# Fitting a nanobody to a cyclic nucleotide-binding domain

How does a protein grip a surface where exposed backbone, small hydrophobic side chains and charged groups lie side by side? Covering the greasy parts releases water, but every polar group buried along with them needs a new partner. That is the problem posed by our target, a cyclic nucleotide-binding domain-containing protein from Riemerella anatipestifer.

Here is the target: MDKLVKYLEDNYNISNEEIALLEQCVEAYTYTKGSCISSVGAIVDKIYFIDEGIMRAYYTGETDLEITRRFYFENDFCTNWVSFRNRIPSVEYIEAVNDVSGVSISFSDFMKLLETSTNFKNIYAHILEKFQDYHLKKFHFINNLTLLEQVNGMELYFPKLRQKISNKLLASFLHITPQHLCRVKKKLIK

And here is the starting binder, a 121-residue nanobody: QVQLQESGGGLVQPGGSLRLSCAASGGTLNSGVVSWVRQAPGEGREWVSSINTGDGSTFYADSVKGRFTIARDNVKNTLYLLMDSLKSDDTAVYYCAKLDPLSDFSLVFHWGQGTQVTVSS

Predicted starting complex, target first:
């Protein structure tokens, strides 16, 4: 809770009254490495704010190749917005990449926050803008760069990813096999 | 494009049972997420149940847990909803739906025509 409040204070104008309302709406969570936080076929009923650890959103293609849409780090809001907002089953998993902890907000409490405060509506809109900006950046990164350029430029475009994420999971983020990523990395060393 | 046809609806008394079927043609129910959704008169659509075709996991709305069972028959390309202990609140048109994971997370539902379930005393 303290980290969510500090994040909101650092990035938005939030009142003591809004903080008190938010405190009534959050639940603490912990997940161990590899836990399935949300399954394909279930409605995503929560938004997760990350105090510590890493989550990812991913799906499995027809050939069992994992495709990671995004990694979520400390101070990120993790959910599937399509499933969460539209109350439909998700087509992707949310998984704990390592041990992860923070606070979550249910759909019903989220709606209560938005109905009660215009400022929470504005905060939500800004979070969605950042979500869109991220995915446009990834779209261009995947489609407009060669794999060599992606691997060589990863720290510039997605800081800390290489440092914190295993090669297997990085390959899933780049939409390639771990073996292919290994070959490209060897070329860059030489 | 997948075409879905629901059947098996009808009039039942409270506590009764029905089995709904959804036949698919022009596509398969063996990929993605397949679901039952219902709409009561004057209400919005309400998700009822889904199955993850990849691993067979099943999920249910709280309002139907323990009473309804979703199943599929891959050979017949058919989705089922077994409904037990029916209540008046279950009265609705029931639709079969398929989410298409290839549409960049946009909502692409393939809907059937629906089948009416009426639970009346």

All structures and binding effects here are model predictions, and experiments might disagree. Numbering runs sequentially along each chain, with no antibody scheme, and mutations are always in the binder.

At the start, the binder's V33, W47, S50, N52 and F59 gather around the target's S39–I43 loop and P89, while its third binding loop, CDR3, reaches target R69, V82 and V91.

## 1. D55S, F105P, F109H

In the starting design, D55 grazes target Y93, F105 rests on target R69, and F109 has no steady partner. For this binder, the three mutations are predicted to hinder binding severely. No reliable pose emerges. Proline may distort CDR3, but we cannot assign blame.

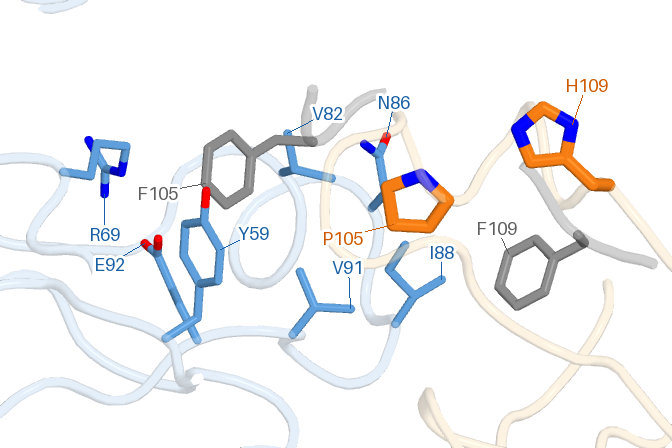
F105P and F109H overlaid on the earlier pose near target R69, V82 and I88, with old side chains gray, new ones orange and target residues blue. Only one of the repeated predictions is pictured each time, with dashes for its possible hydrogen bonds; the discussion ignores those that don't recur across predictions.

## 2. L99N, F105Y, F109I

L99 lies against target P89 and V91, F105 meets target R69, and F109 is free. Modeling suggests that this trio greatly loosens binding. The binder's placement becomes uncertain, perhaps because polar asparagine suits that hydrophobic patch poorly.

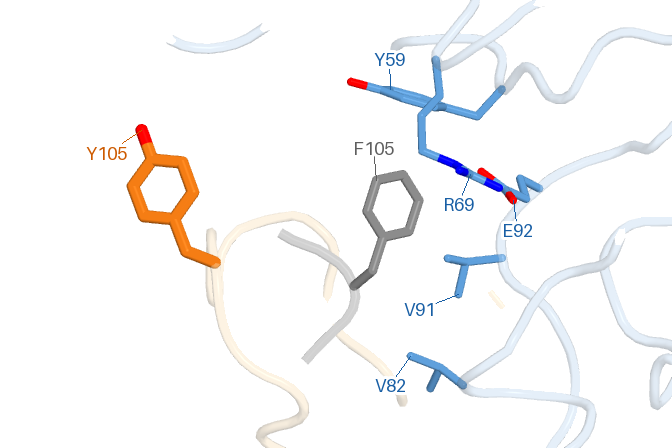
F105Y overlaid on the earlier pose near target Y59 and R69.

## 3. V33I, P101K, L107V

V33, in CDR1, contacts target G41 and P89. P101 brushes target V91, and L107 touches target V82 and N86. These mutations may render the binder less potent than the running best, the prediction says. Without a dependable pose, contacts cannot tell us why.

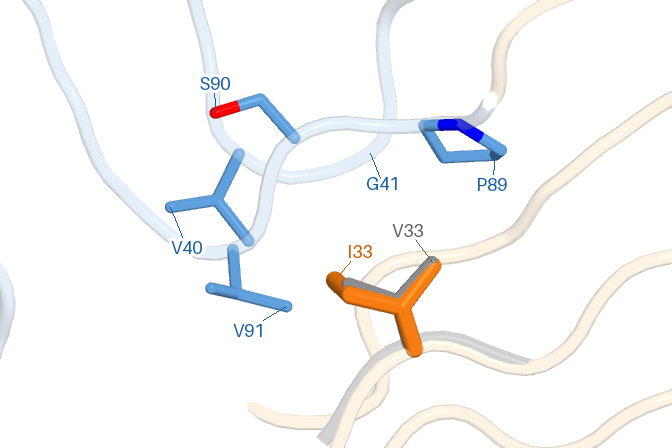
V33I overlaid on the earlier pose beside target G41 and P89.

## 4. V33I

Now take V33I alone, at the same spot against target G41 and P89. It is predicted to hinder binding severely, and no convincing pose remains. Isoleucine adds just one methylene, so the space is probably tight.

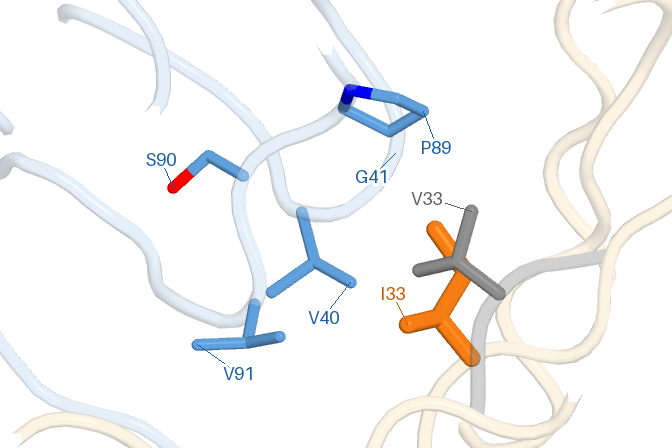
V33I among target V40, G41, P89 and V91.

## 5. S31T

S31, in CDR1, makes no lasting contact with the target. The modeled complex suggests that S31T greatly tightens binding, and this mutant becomes the running best.

T31 has no steady partner either. Over in CDR3, however, D104 gains contact with target F139, and F105 with target I67 and T68. Branched threonine may influence how the loops settle, though local contacts do not explain the gain.

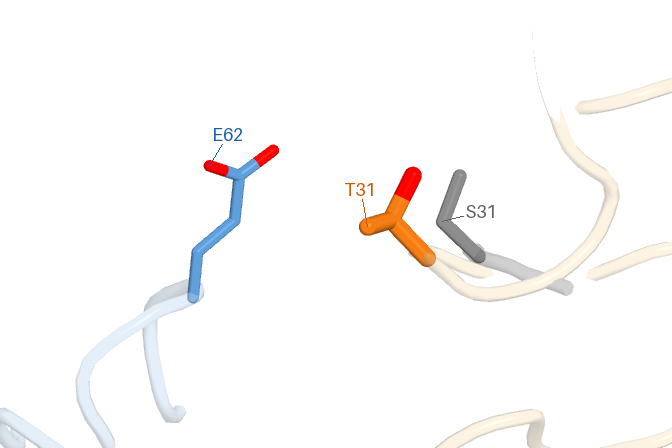
S31T with target E62.

## 6. P101F, S103Q, F105I

P101 sits on target Y59 and V91, and S103 skims target Y59 and H175. F105 spans target Y59, I67, T68, R69 and H175. Changing all three is expected to leave the binder far less potent.

F101 keeps proline's partners, but Q103 and I105 have no steady ones. L99 gains packing against target V91 as V33 loses it, and D104 leaves target F139. Losing the broad ring at 105 is a plausible contributor.

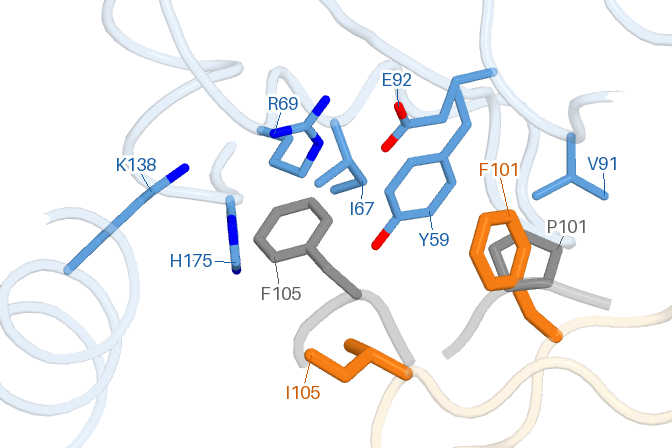
F105I and P101F near target Y59, I67, R69 and V91.

## 7. S50D

S50, in CDR2, nestles against target G41 and P89 and hydrogen-bonds to the G41 backbone. For this binder, S50D is computed to hinder binding badly. No trustworthy pose results, probably because a larger, charged group is costly to bury here.

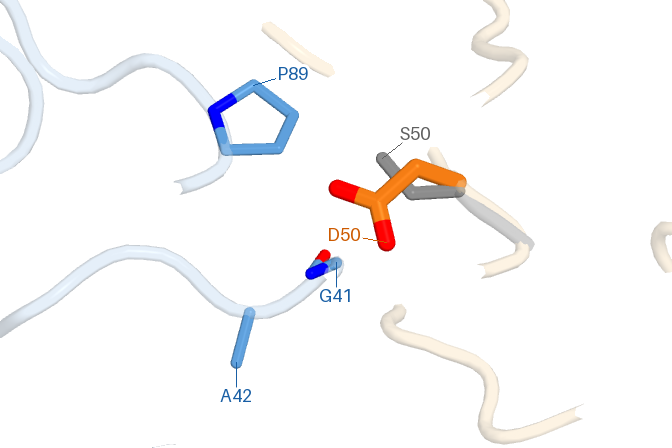
S50D overlaid on the earlier pose beside target G41, A42 and P89.

## 8. G54R

G54, also in CDR2, has no steady target contact. The modeled complex suggests that G54R leaves binding about the same, so glycine stays. Yet arginine touches target T60, hydrogen-bonds to the target's G61 backbone and forms a salt bridge with its D64. The cost of desolvating and ordering this long side chain may cancel those gains.

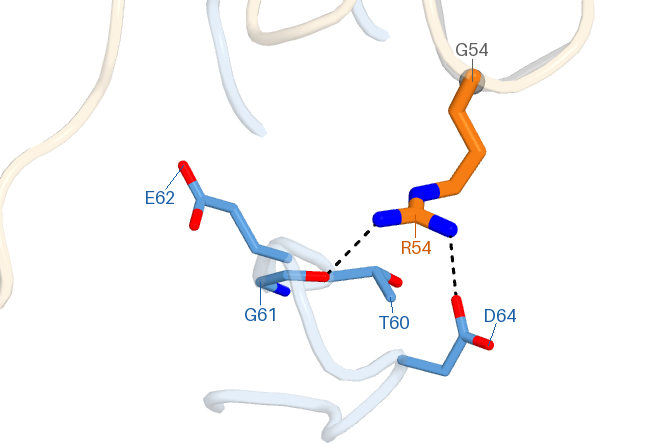
G54R with target T60, G61 and D64.

## 9. S35N, S103T, D104L

S35 lightly touches target P89, S103 grazes target Y59 and H175, and D104 leans on target F139. These mutations may render the binder far less potent, according to the model. It finds no secure pose, so the cause stays open.

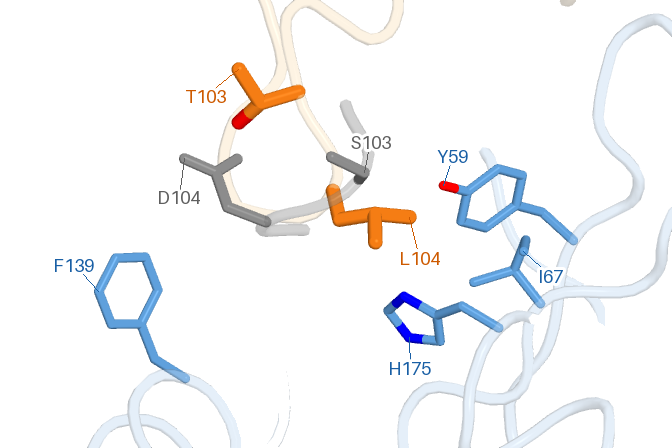
D104L and S103T overlaid on the earlier pose near target Y59, F139 and H175.

## 10. T31A, F59Y, L107F

T31 has no steady partner, F59 covers target S39, G41 and A42, and L107 now rests on target V91. Together the mutations are predicted to hinder binding severely, leaving the pose unresolved. Giving up the helpful threonine could contribute, as could crowding from either new ring.

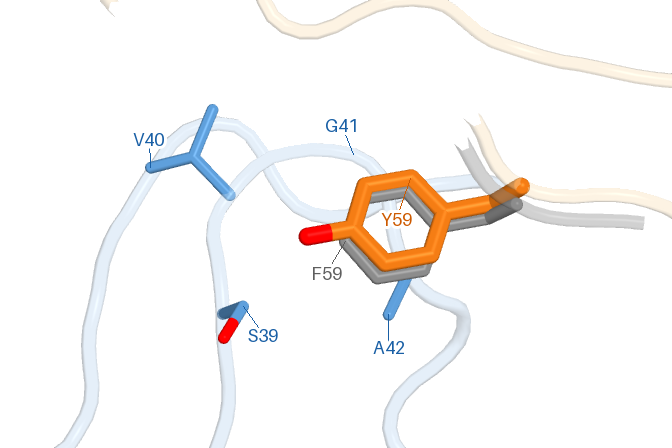
F59Y beside target S39, G41 and A42.

## 11. S50R, D55R, S103P

S50 holds the target's G41 backbone, while D55 only brushes target Y93, and S103 target Y59 and H175. Modeling suggests much looser binding for this mutant, with no clear pose. As with aspartate earlier, a larger, charged residue may not fit at 50, though the other mutations cloud that reading.

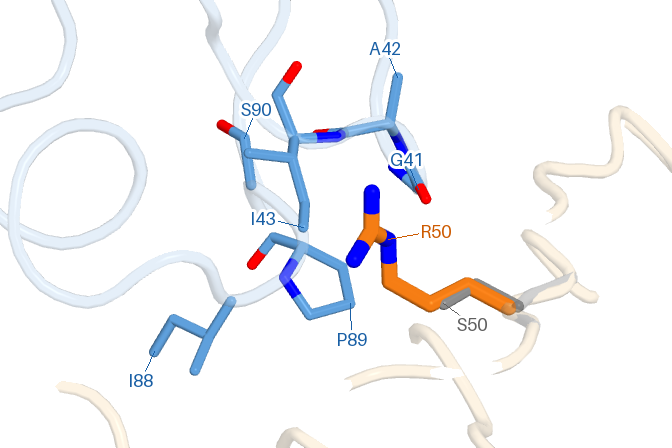
S50R overlaid on the earlier pose near target G41, I43 and P89.

## 12. G54Y, L102R, L107Y

G54 is free, the backbone of L102 hydrogen-bonds to target Y59, and L107 contacts target V91. The prediction is a more potent binder, and we carry all three mutations forward.

Y54 lies against target V40 and T60 and hydrogen-bonds to the T60 backbone, while R102 merely grazes target Y59. Y107 fits against target V82, I88 and V91, hydrogen-bonding to the target's N80 and V91 backbone. A ring with a polar tip plausibly suits these mixed surfaces, but neither tyrosine can claim sole credit.

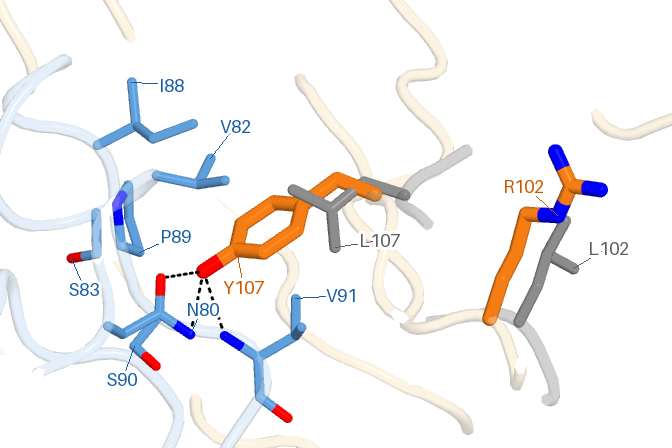
L107Y and L102R with target N80, V82, I88 and V91.

## 13. Y54W

Y54, as we just saw, engages target V40 and T60. For this binder, Y54W is predicted to hinder binding. Tryptophan contacts target T60, G61 and E62, giving up V40 and the backbone hydrogen bond. Its bulkier ring may be unable to sit where tyrosine does.

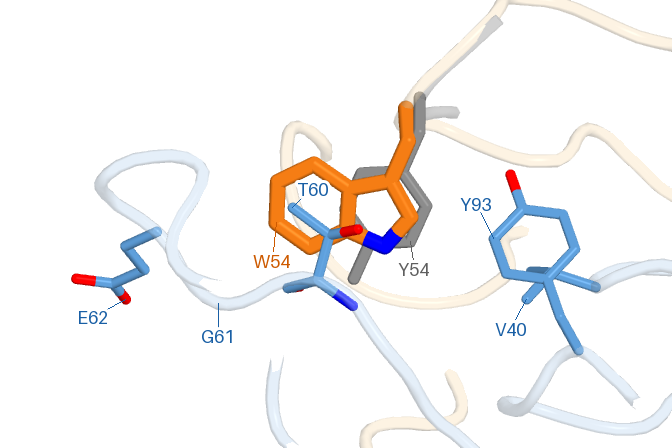
Y54W with target V40, T60, G61 and E62.

## 14. N52A, L99K, Y107M

N52 hydrogen-bonds to the target's Y93 and V40 backbone, L99 skims target I88, P89 and V91, and Y107 bonds to target N80 and V91. Modeling suggests that replacing them sharply loosens binding. No firm pose survives. Lost hydrogen bonds and a charge beside hydrophobic residues are both likely costs.

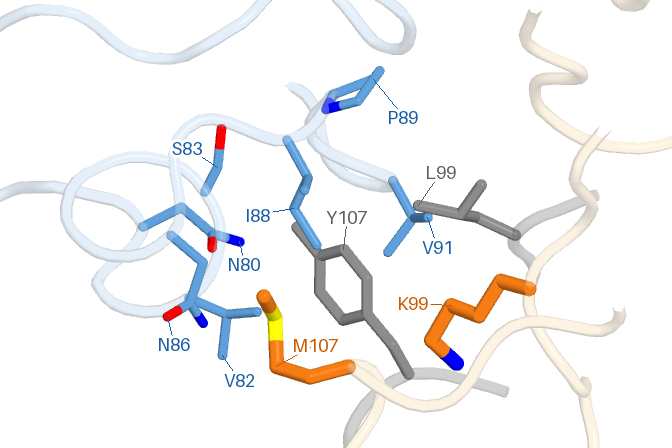
Y107M and L99K overlaid on the earlier pose near target N80, I88, P89 and V91.

## 15. V33N, F59L, P101Y

V33 touches target G41, P89 and V91, F59 covers target S39, G41 and A42, and P101 meets target Y59 and V91. This mutant is expected to be far less potent than the running best. The model cannot place it reliably, perhaps because several close nonpolar fits change at once.

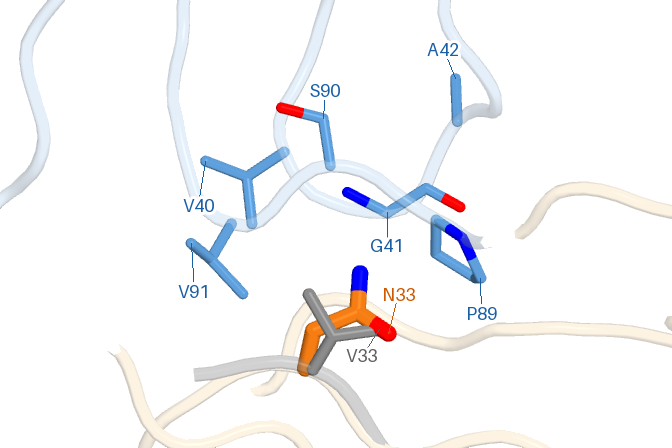
V33N overlaid on the earlier pose beside target G41, P89 and V91.

## 16. F59S

Here only F59 changes, the ring over target S39, G41 and A42. F59S is computed to hinder binding severely, and the pose becomes doubtful. Serine is presumably too small to cover this stretch of loop.

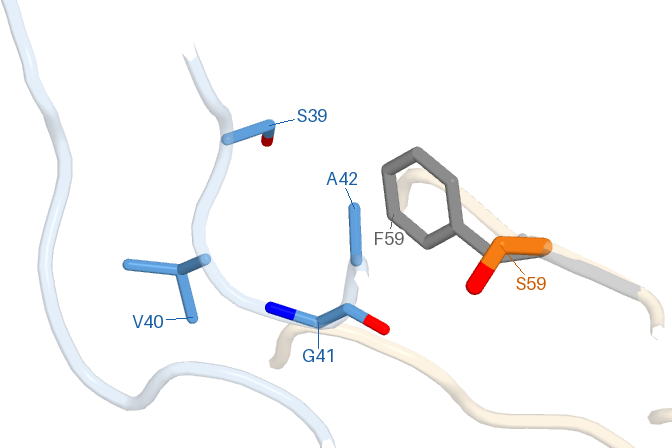
F59S overlaid on the earlier pose beside target S39, G41 and A42.

## 17. Y54R, D100E, F105Y

Y54 contacts target V40 and T60, D100 brushes target V91, and F105 now lies against target R69 and K138. The modeled complex suggests that these mutations tighten binding, giving a new running best.

R54 again engages target T60, G61 and D64, and E100 still only brushes V91. Y105 contacts target R69, H135, K138 and H175, hydrogen-bonding to the last two. Its hydroxyl is an attractive explanation, although no mutant isolates it.

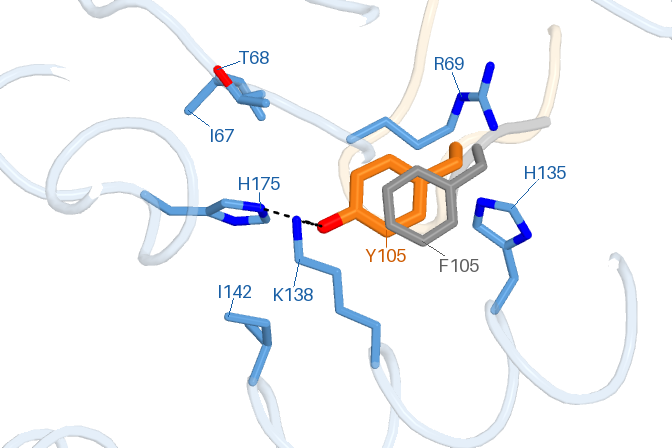
F105Y among target R69, H135, K138 and H175.

## 18. N52E, D55Y, Y105H

N52 touches target V40 and bonds to target Y93, which D55 grazes. Y105 bonds to target K138 and H175. These mutations may render the binder far less potent, by the model's estimate.

E52 keeps the Y93 bond and Y55 leans on that same ring, but H105 retains only target R69 and H135. Elsewhere, S50 loses target P89, and R54 its bond to target G61. Histidine's shorter reach may be part of the cost.

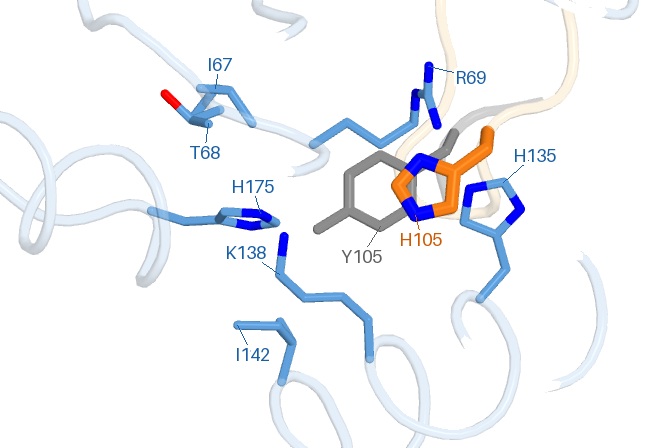
Y105H among target R69, H135, K138 and H175.

## What this target asks of a binder

The overall best is mutant 17, predicted to bind far better than the start and modeled with a confident interface. It carries S31T, G54R, D100E, L102R, F105Y and L107Y.

Its sequence is: QVQLQESGGGLVQPGGSLRLSCAASGGTLNTGVVSWVRQAPGEGREWVSSINTRDGSTFYADSVKGRFTIARDNVKNTLYLLMDSLKSDDTAVYYCAKLEPRSDYSYVFHWGQGTQVTVSS

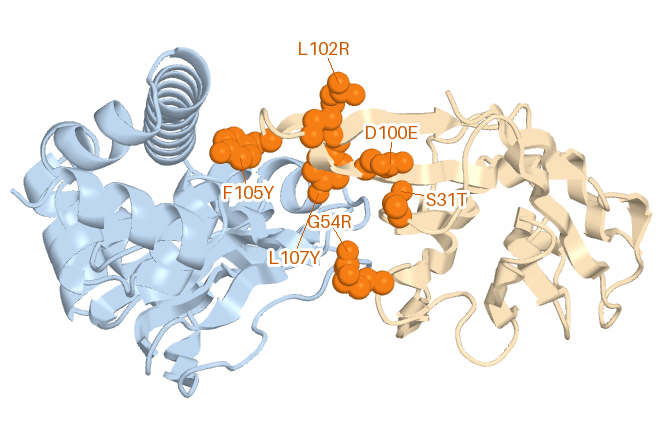
The final complex, with the target pale blue, the binder pale orange and side chains that differ from the start as orange spheres.

The predictions favor a close fit around the target's G41 and P89: compact valine at binder position 33, small hydrogen-bonding serine at 50 and phenylalanine at 59. Binder W47, never varied, packs alongside, while N52 bonds to target Y93 and P101 rests on target Y59 and V91.

In CDR3 they favor tyrosines at 105 and 107, which combine packing with hydrogen bonds, though both arrive with other mutations. Threonine is favored at 31 despite lacking a steady contact. Position 54 accepts arginine or tyrosine, but a new salt bridge there does not itself ensure a predicted gain.

They argue against extra bulk at 33, charge at 50, tryptophan at 54 and a small residue at 59. More tentatively, they discourage trading either of those CDR3 tyrosines for a side chain that cannot reach its polar partners.